A nanobody against a DNA-binding transcriptional ArsR family regulator

The surface this nanobody covers on its target, a DNA-binding transcriptional regulator of the ArsR family, consists mostly of β-strands and neighbouring loops, with a few residues from helices. It mixes nonpolar and hydroxyl-bearing side chains with charges of both signs.

Target sequence: MGHGVEGRDRPSGRLDSDAAEHVATTLQALATPSRLLILTELRQGPRAVNDLADAIGLEQSAVSHQLRLLRNLGLVVGTRAGRSITYSLYDDHVAQLLDEAIYHSEHLRLGLVDRPRTAG

Starting nanobody: DVQLVESGGGLVQPGGSLRLSCAASGFTIYDYTMGWFRQAPGKEREFIGTIFRHTRQAWYAVSEKGRFTISRDNSKNTLYLQMNSLRPEDTAVYYCARADPVEEYDEYKYWGQGTLVTVSS

All structures and binding outcomes here are computed, not measured. Residues are numbered sequentially along each chain, without an antibody numbering scheme. Each variant is made from the best design so far and compared with it, beginning with the starting nanobody, which has no reliable predicted position on the target.

1. The predicted verdict on His54→Gly, in the binder's CDR2 loop, is greatly improved binding. The nanobody now takes a defined position, with the backbone of Gly54 hydrogen-bonded to the backbone of target Asp92. Glycine has no side chain and can adopt unusual backbone angles, and either property may let the loop approach this closely. The change is carried forward.

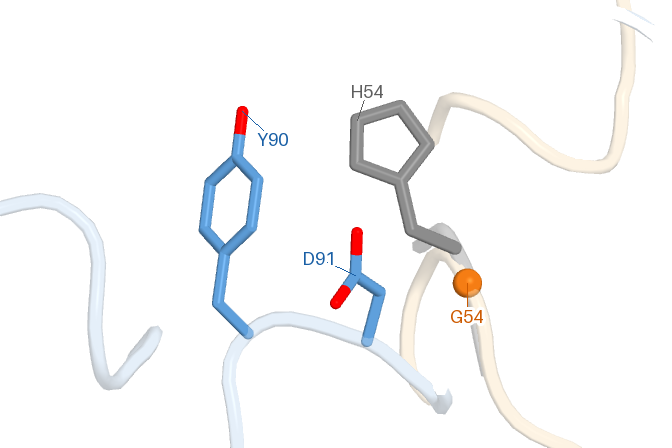
His54→Gly near target Tyr90 and Asp91, with the old side chain in gray, the new residue in orange and target residues in blue. In every panel, a dashed line is a polar contact in that particular model; the text counts only contacts that most of the models share.

2. Against the best design so far, Ala58→Thr in CDR2 is predicted to win on binding. Both alanine and the larger, polar threonine only graze target Pro46, while binder Phe52 loses its packing against target Tyr87. These contacts do not explain the gain. Thr58 is kept alongside Gly54.

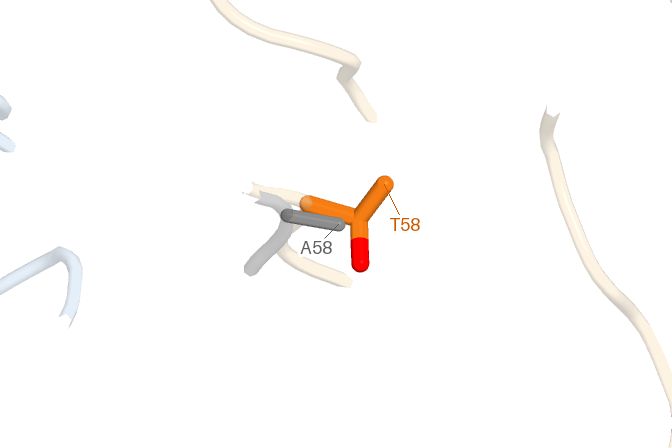
Ala58→Thr, with no target residue near enough to be drawn.

3. According to the prediction, the Gly54→Ile variant binds far worse than the best design so far. Where glycine makes a backbone hydrogen bond with target Asp92, isoleucine leaves the nanobody without a dependable placement. A bulky, β-branched side chain probably crowds the interface or restricts the shape of CDR2. Gly54 stays.

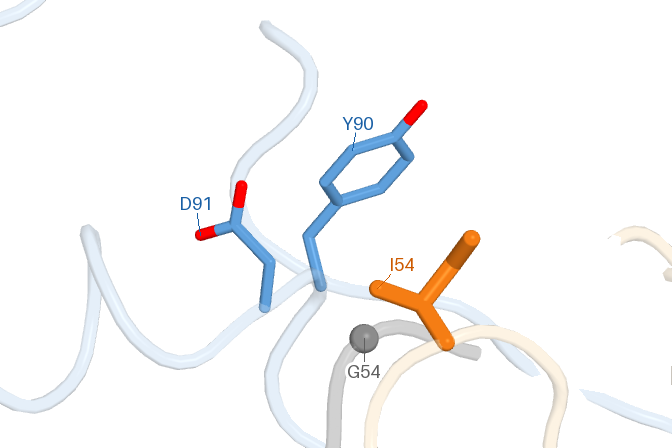
Gly54→Ile beside target Tyr90 and Asp91.

4. The computed outcome of Tyr30→Trp together with Thr33→Ile, both in CDR1, is an improvement in binding. Tyr30 brushes target Asp92, whereas Trp30 has no consistent target contact. Thr33 rests against target Thr79, and Ile33 extends that packing to Val77, a natural partner for a nonpolar side chain. Elsewhere, binder Thr55 trades packing against target Asp91 for a hydrogen bond to Asp92, and the backbone of binder Tyr105 gains a hydrogen bond to target Arg71. Neither change can be credited alone, and both are carried forward.

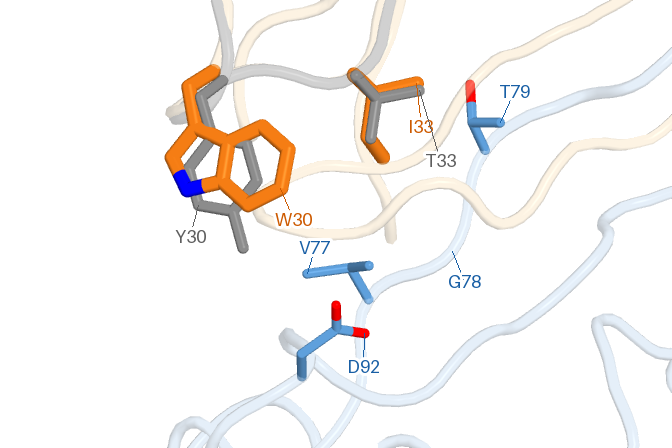
Tyr30→Trp and Thr33→Ile with target Val77, Gly78, Thr79 and Asp92.

5. Here is the call for Glu104→His in CDR3: predicted binding is down. Either residue makes only glancing contact with target Arg68, Arg71 and Tyr87, but in the variant, binder Tyr105 no longer lies against target Gly78. A negative charge near two arginines may help even without a salt bridge, and a mostly neutral histidine would forfeit that attraction. Glu104 is retained.

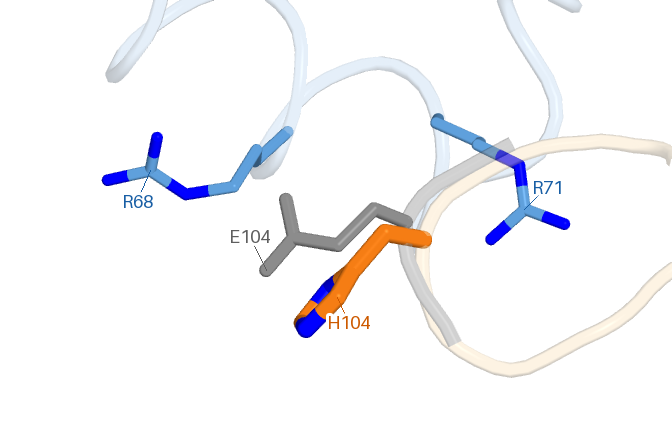
Glu104→His near target Arg68 and Arg71.

6. If Thr55→Gly is introduced in CDR2, binding is expected to be severely impaired. Thr55 hydrogen-bonds to target Asp92, and with glycine there the complex cannot be modelled with confidence. Losing the hydroxyl group and loosening the backbone could both contribute. The residue that suits position 54 does not suit its neighbour, so Thr55 stays.

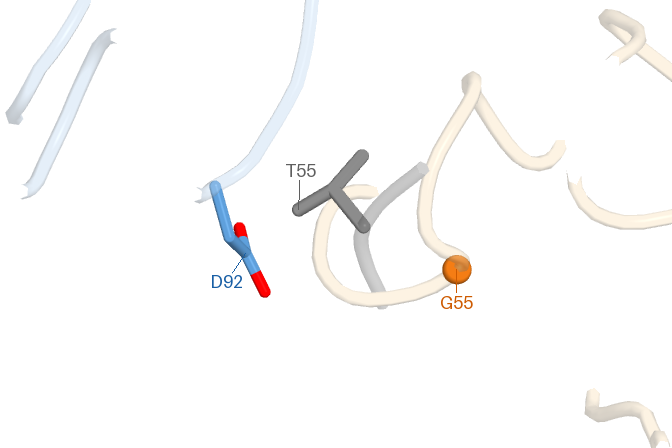
Thr55→Gly near target Asp92, with the variant laid onto the earlier design's pose.

7. The verdict on Phe52→Asn in CDR2 is sharply reduced predicted binding. The phenylalanine ring sits against target Pro46, Thr79, Thr86 and Ser88, spanning loop and strand residues, whereas the variant has no well-defined binding position. Asparagine is probably too small and polar to cover the same patch. Notice that threonine and serine, though polar, offer carbon surfaces on which a ring can rest. Phe52 is kept.

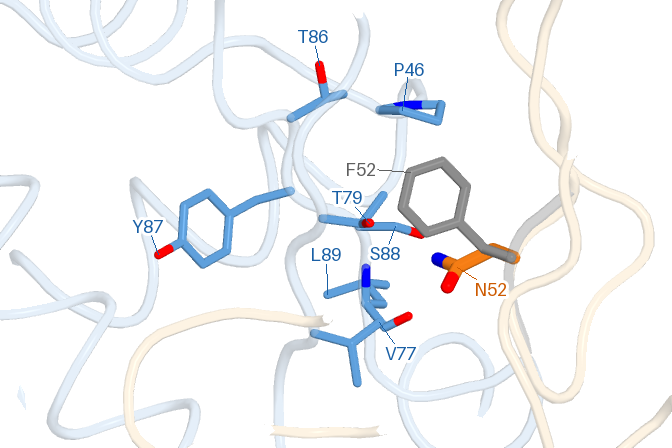
Phe52→Asn overlaid on the earlier design's pose, among target residues including Pro46, Thr79, Thr86 and Ser88.

8. Against the best design so far, the pairing of Arg53→Pro in CDR2 with Tyr105→Arg in CDR3 is predicted to lose heavily on binding. Arg53 lies against target Val77 and Tyr90, hydrogen-bonds to both the backbone and side chain of Tyr90, and forms a salt bridge with Asp91. Binder Tyr105 covers target Gly78, Thr79 and Ile85 and hydrogen-bonds to Arg80. With both replaced, no reliable complex emerges. Proline cannot supply arginine's polar bonds, and Arg105 might be repelled by target Arg71 and Arg80, but the two effects cannot be separated here. Neither change is kept.

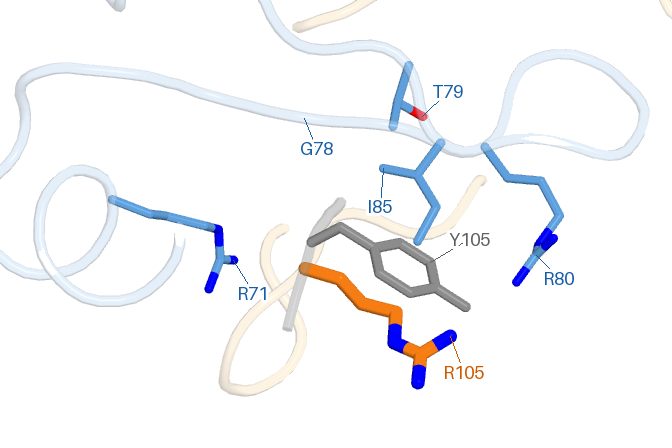
Tyr105→Arg overlaid on the earlier design's pose, with target Arg71, Gly78, Thr79, Arg80 and Ile85.

9. According to the prediction, the Tyr108→Ser variant binds far worse than the best design so far. This CDR3 tyrosine only skims target Thr79 and Arg80, yet with serine the nanobody's placement becomes uncertain. Such light contacts do not account for so large a loss. One possibility is that the ring supports the shape of CDR3. Tyr108 stays.

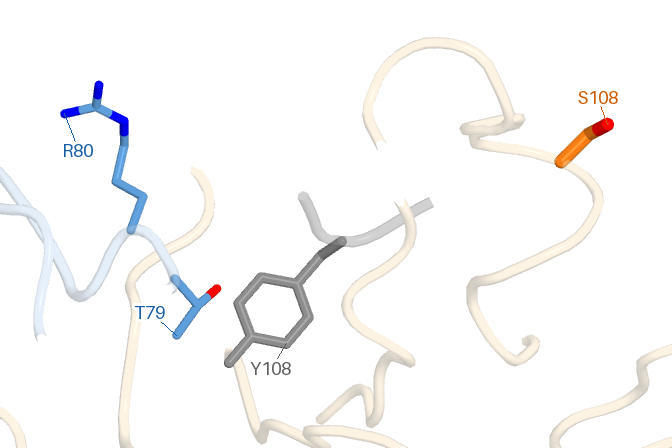
Tyr108→Ser near target Thr79 and Arg80, shown on the earlier design's pose.

10. The modelled outcome of Gly54→Glu is a large loss of binding. In place of glycine's backbone bond to target Asp92, the variant puts a negative charge close to target Asp91. Binder Arg53 loses its salt bridge with that aspartate and its packing against target Val77, and binder Thr55 loses its hydrogen bond to target Asp92. New packing, of binder Phe52 against target Val77 and Tyr87 and of binder Thr55 against target Asp91, does not compensate. Repulsion may add to the difficulty of fitting a side chain here. Gly54 remains.

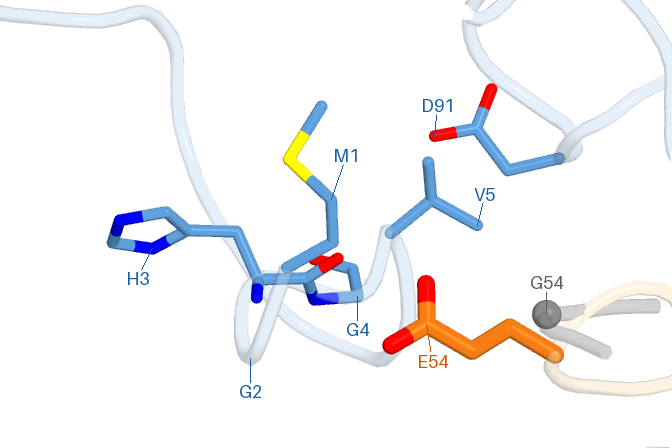
Gly54→Glu with target Asp91 and the target's N-terminal residues Met1 to Val5.

11. The call for Gly54→Lys is that predicted binding falls steeply. Lysine rests against target Tyr90 and Asp91, but the backbone bond to Asp92 is gone. Binder Phe52 and Thr55 gain the same packing as with glutamate, while binder Arg53 loses its hold on target Val77, the Tyr90 backbone and Asp91. Since both charges fare badly, as do histidine and isoleucine, the likely requirement is glycine's small size or backbone freedom. The change is dropped.

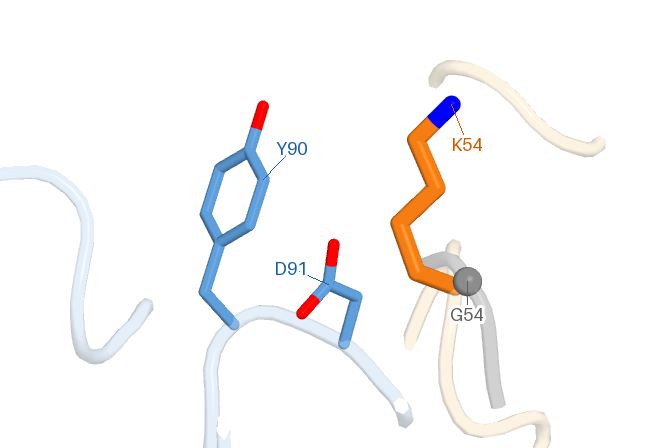
Gly54→Lys beside target Tyr90 and Asp91.

12. If Ile33→Asn is introduced in CDR1, the expected result is impaired binding. Asparagine keeps the contact with target Thr79 but gives up Val77. The hydrogen bonds from binder Thr55 to target Asp92 and from the binder's Tyr105 backbone to target Arg71 also disappear. Thr55 instead leans on target Asp91 and Asp92, and binder Thr50 meets target Thr79. This suggests that a nonpolar residue reaching target Val77 helps seat the other loops. Ile33 is retained.

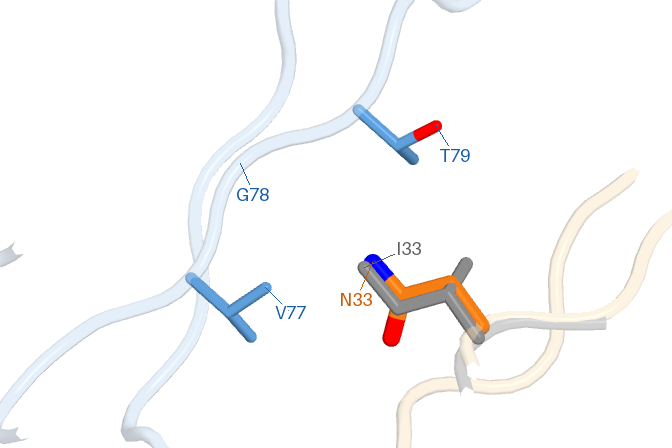
Ile33→Asn with target Val77, Gly78 and Thr79.

13. The computed verdict on Arg53→Trp in CDR2 is much weaker binding. Arginine's network with target Val77, Tyr90 and Asp91 gives way to a complex with no trustworthy arrangement. Tryptophan offers ample surface for packing, but it is rigid and cannot form a salt bridge. The site appears to favor arginine's combination of flexible reach, hydrogen-bond donors and positive charge. Arg53 stays.

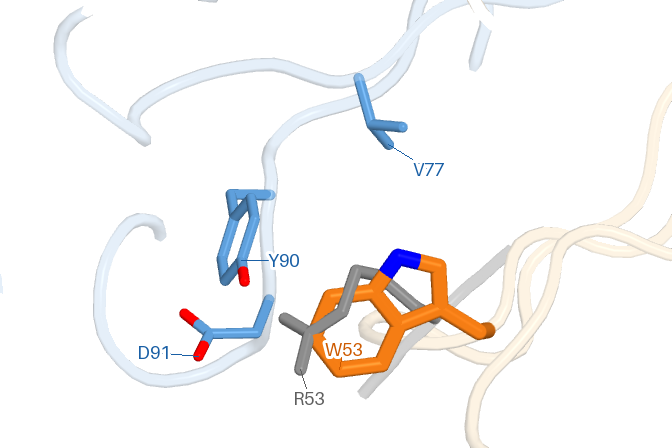
Arg53→Trp with target Val77, Tyr90 and Asp91.

14. Against the best design so far, Tyr108→Asp in CDR3 loses by a wide margin in predicted binding. Tyrosine lightly touches target Thr79 and Arg80, while the aspartate variant cannot be placed reliably. Any attraction to that arginine seems insufficient to make up for the missing ring. The change is not kept.

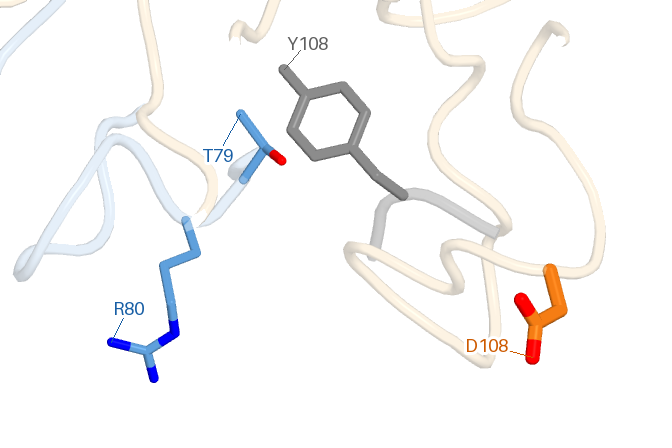
Tyr108→Asp near target Thr79 and Arg80, shown on the earlier design's pose.

15. According to the prediction, the Tyr108→Thr variant binds much more weakly than the best design so far. Again the faint contacts with target Thr79 and Arg80 give way to an uncertain placement. Serine, aspartate and threonine are all small and polar, so their shared outcome fits a structural role for the large ring, although the target contacts cannot establish one. Tyr108 remains.

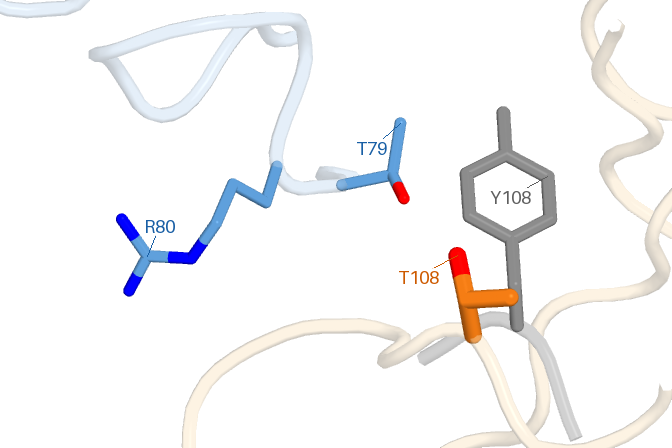
Tyr108→Thr beside target Thr79 and Arg80.

16. The predicted outcome of Tyr105→Asp in CDR3 is a loss of binding. Aspartate preserves the backbone hydrogen bond to target Arg71 and the contact with Ile85, but loses the packing against Gly78 and Thr79 and the hydrogen bond to Arg80. Its charge complements the nearby arginines, yet it is probably too short to cover the strand as tyrosine does. Tyr105 is kept.

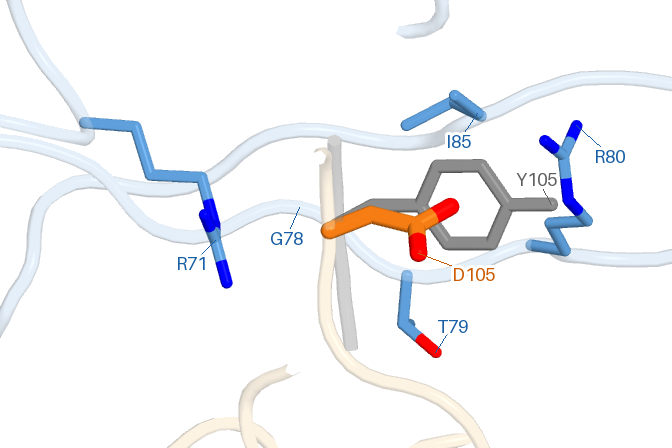
Tyr105→Asp with target Arg71, Gly78, Thr79, Arg80 and Ile85.

17. Here is the call for Val102→Ile in CDR3: predicted binding is about flat. Both residues hydrogen-bond to target Arg71 through their backbone, which may be why a slightly larger side chain matters little. Binder Tyr105 loses its contact with target Gly78 at no clear overall cost. With no evident gain, Val102 stays.

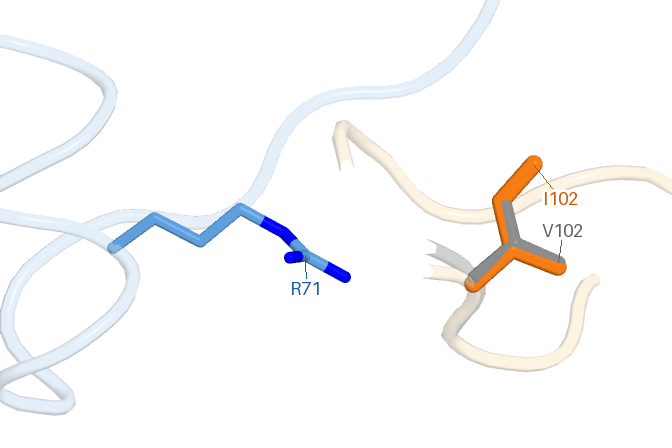
Val102→Ile beside target Arg71.

The best design overall is variant 4, which carries Tyr30→Trp, Thr33→Ile, His54→Gly and Ala58→Thr. Its interface is modelled with confidence, and it is predicted to bind far better than the starting nanobody.

Final nanobody: DVQLVESGGGLVQPGGSLRLSCAASGFTIWDYIMGWFRQAPGKEREFIGTIFRGTRQTWYAVSEKGRFTISRDNSKNTLYLQMNSLRPEDTAVYYCARADPVEEYDEYKYWGQGTLVTVSS

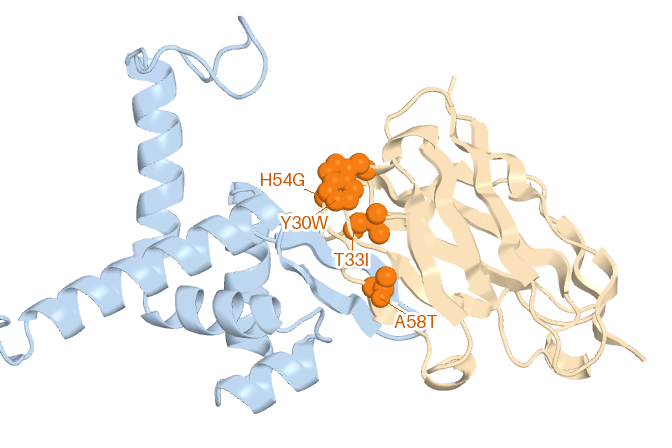
The whole final complex, with the target in pale blue, the binder in pale orange and the side chains that differ from the start as orange spheres.

What does this target want from a binder? In CDR2, the predictions favor an aromatic ring at position 52 over target Pro46, Thr79, Thr86 and Ser88, followed by arginine at 53 to engage target Val77, Tyr90 and Asp91. Glycine at 54 and threonine at 55 then supply hydrogen bonds to target Asp92. In CDR1, they favor a nonpolar residue at 33 that reaches target Val77 and Thr79. Binder Thr58 is preferred to alanine for unclear reasons, and the separate value of Trp30 is unknown.

In CDR3, the predictions favor tyrosine at 105 to cover the target strand, tyrosine at 108 despite its light contact, and glutamate over histidine at 104. Target Arg71 is a hub, bonding to the backbones of binder residues 102, 103 and 105 and forming a salt bridge with binder Asp106, whose backbone also bonds to target Gly78 and Thr79. Further packing comes from framework Phe47 against target Ala81 and Gly82, binder Gln57 against target Pro46, and binder Trp59 against target Pro46 and Thr86, although no variant tests these three residues or Asp106.

The predictions argue against adding a side chain at binder position 54, putting tryptophan at 53 or glycine at 55, and placing small polar residues at 33, 52, 105 or 108. They also warn against choosing by charge alone: here, a charge that complements a nearby target residue does not make up for losing a ring or a close backbone fit.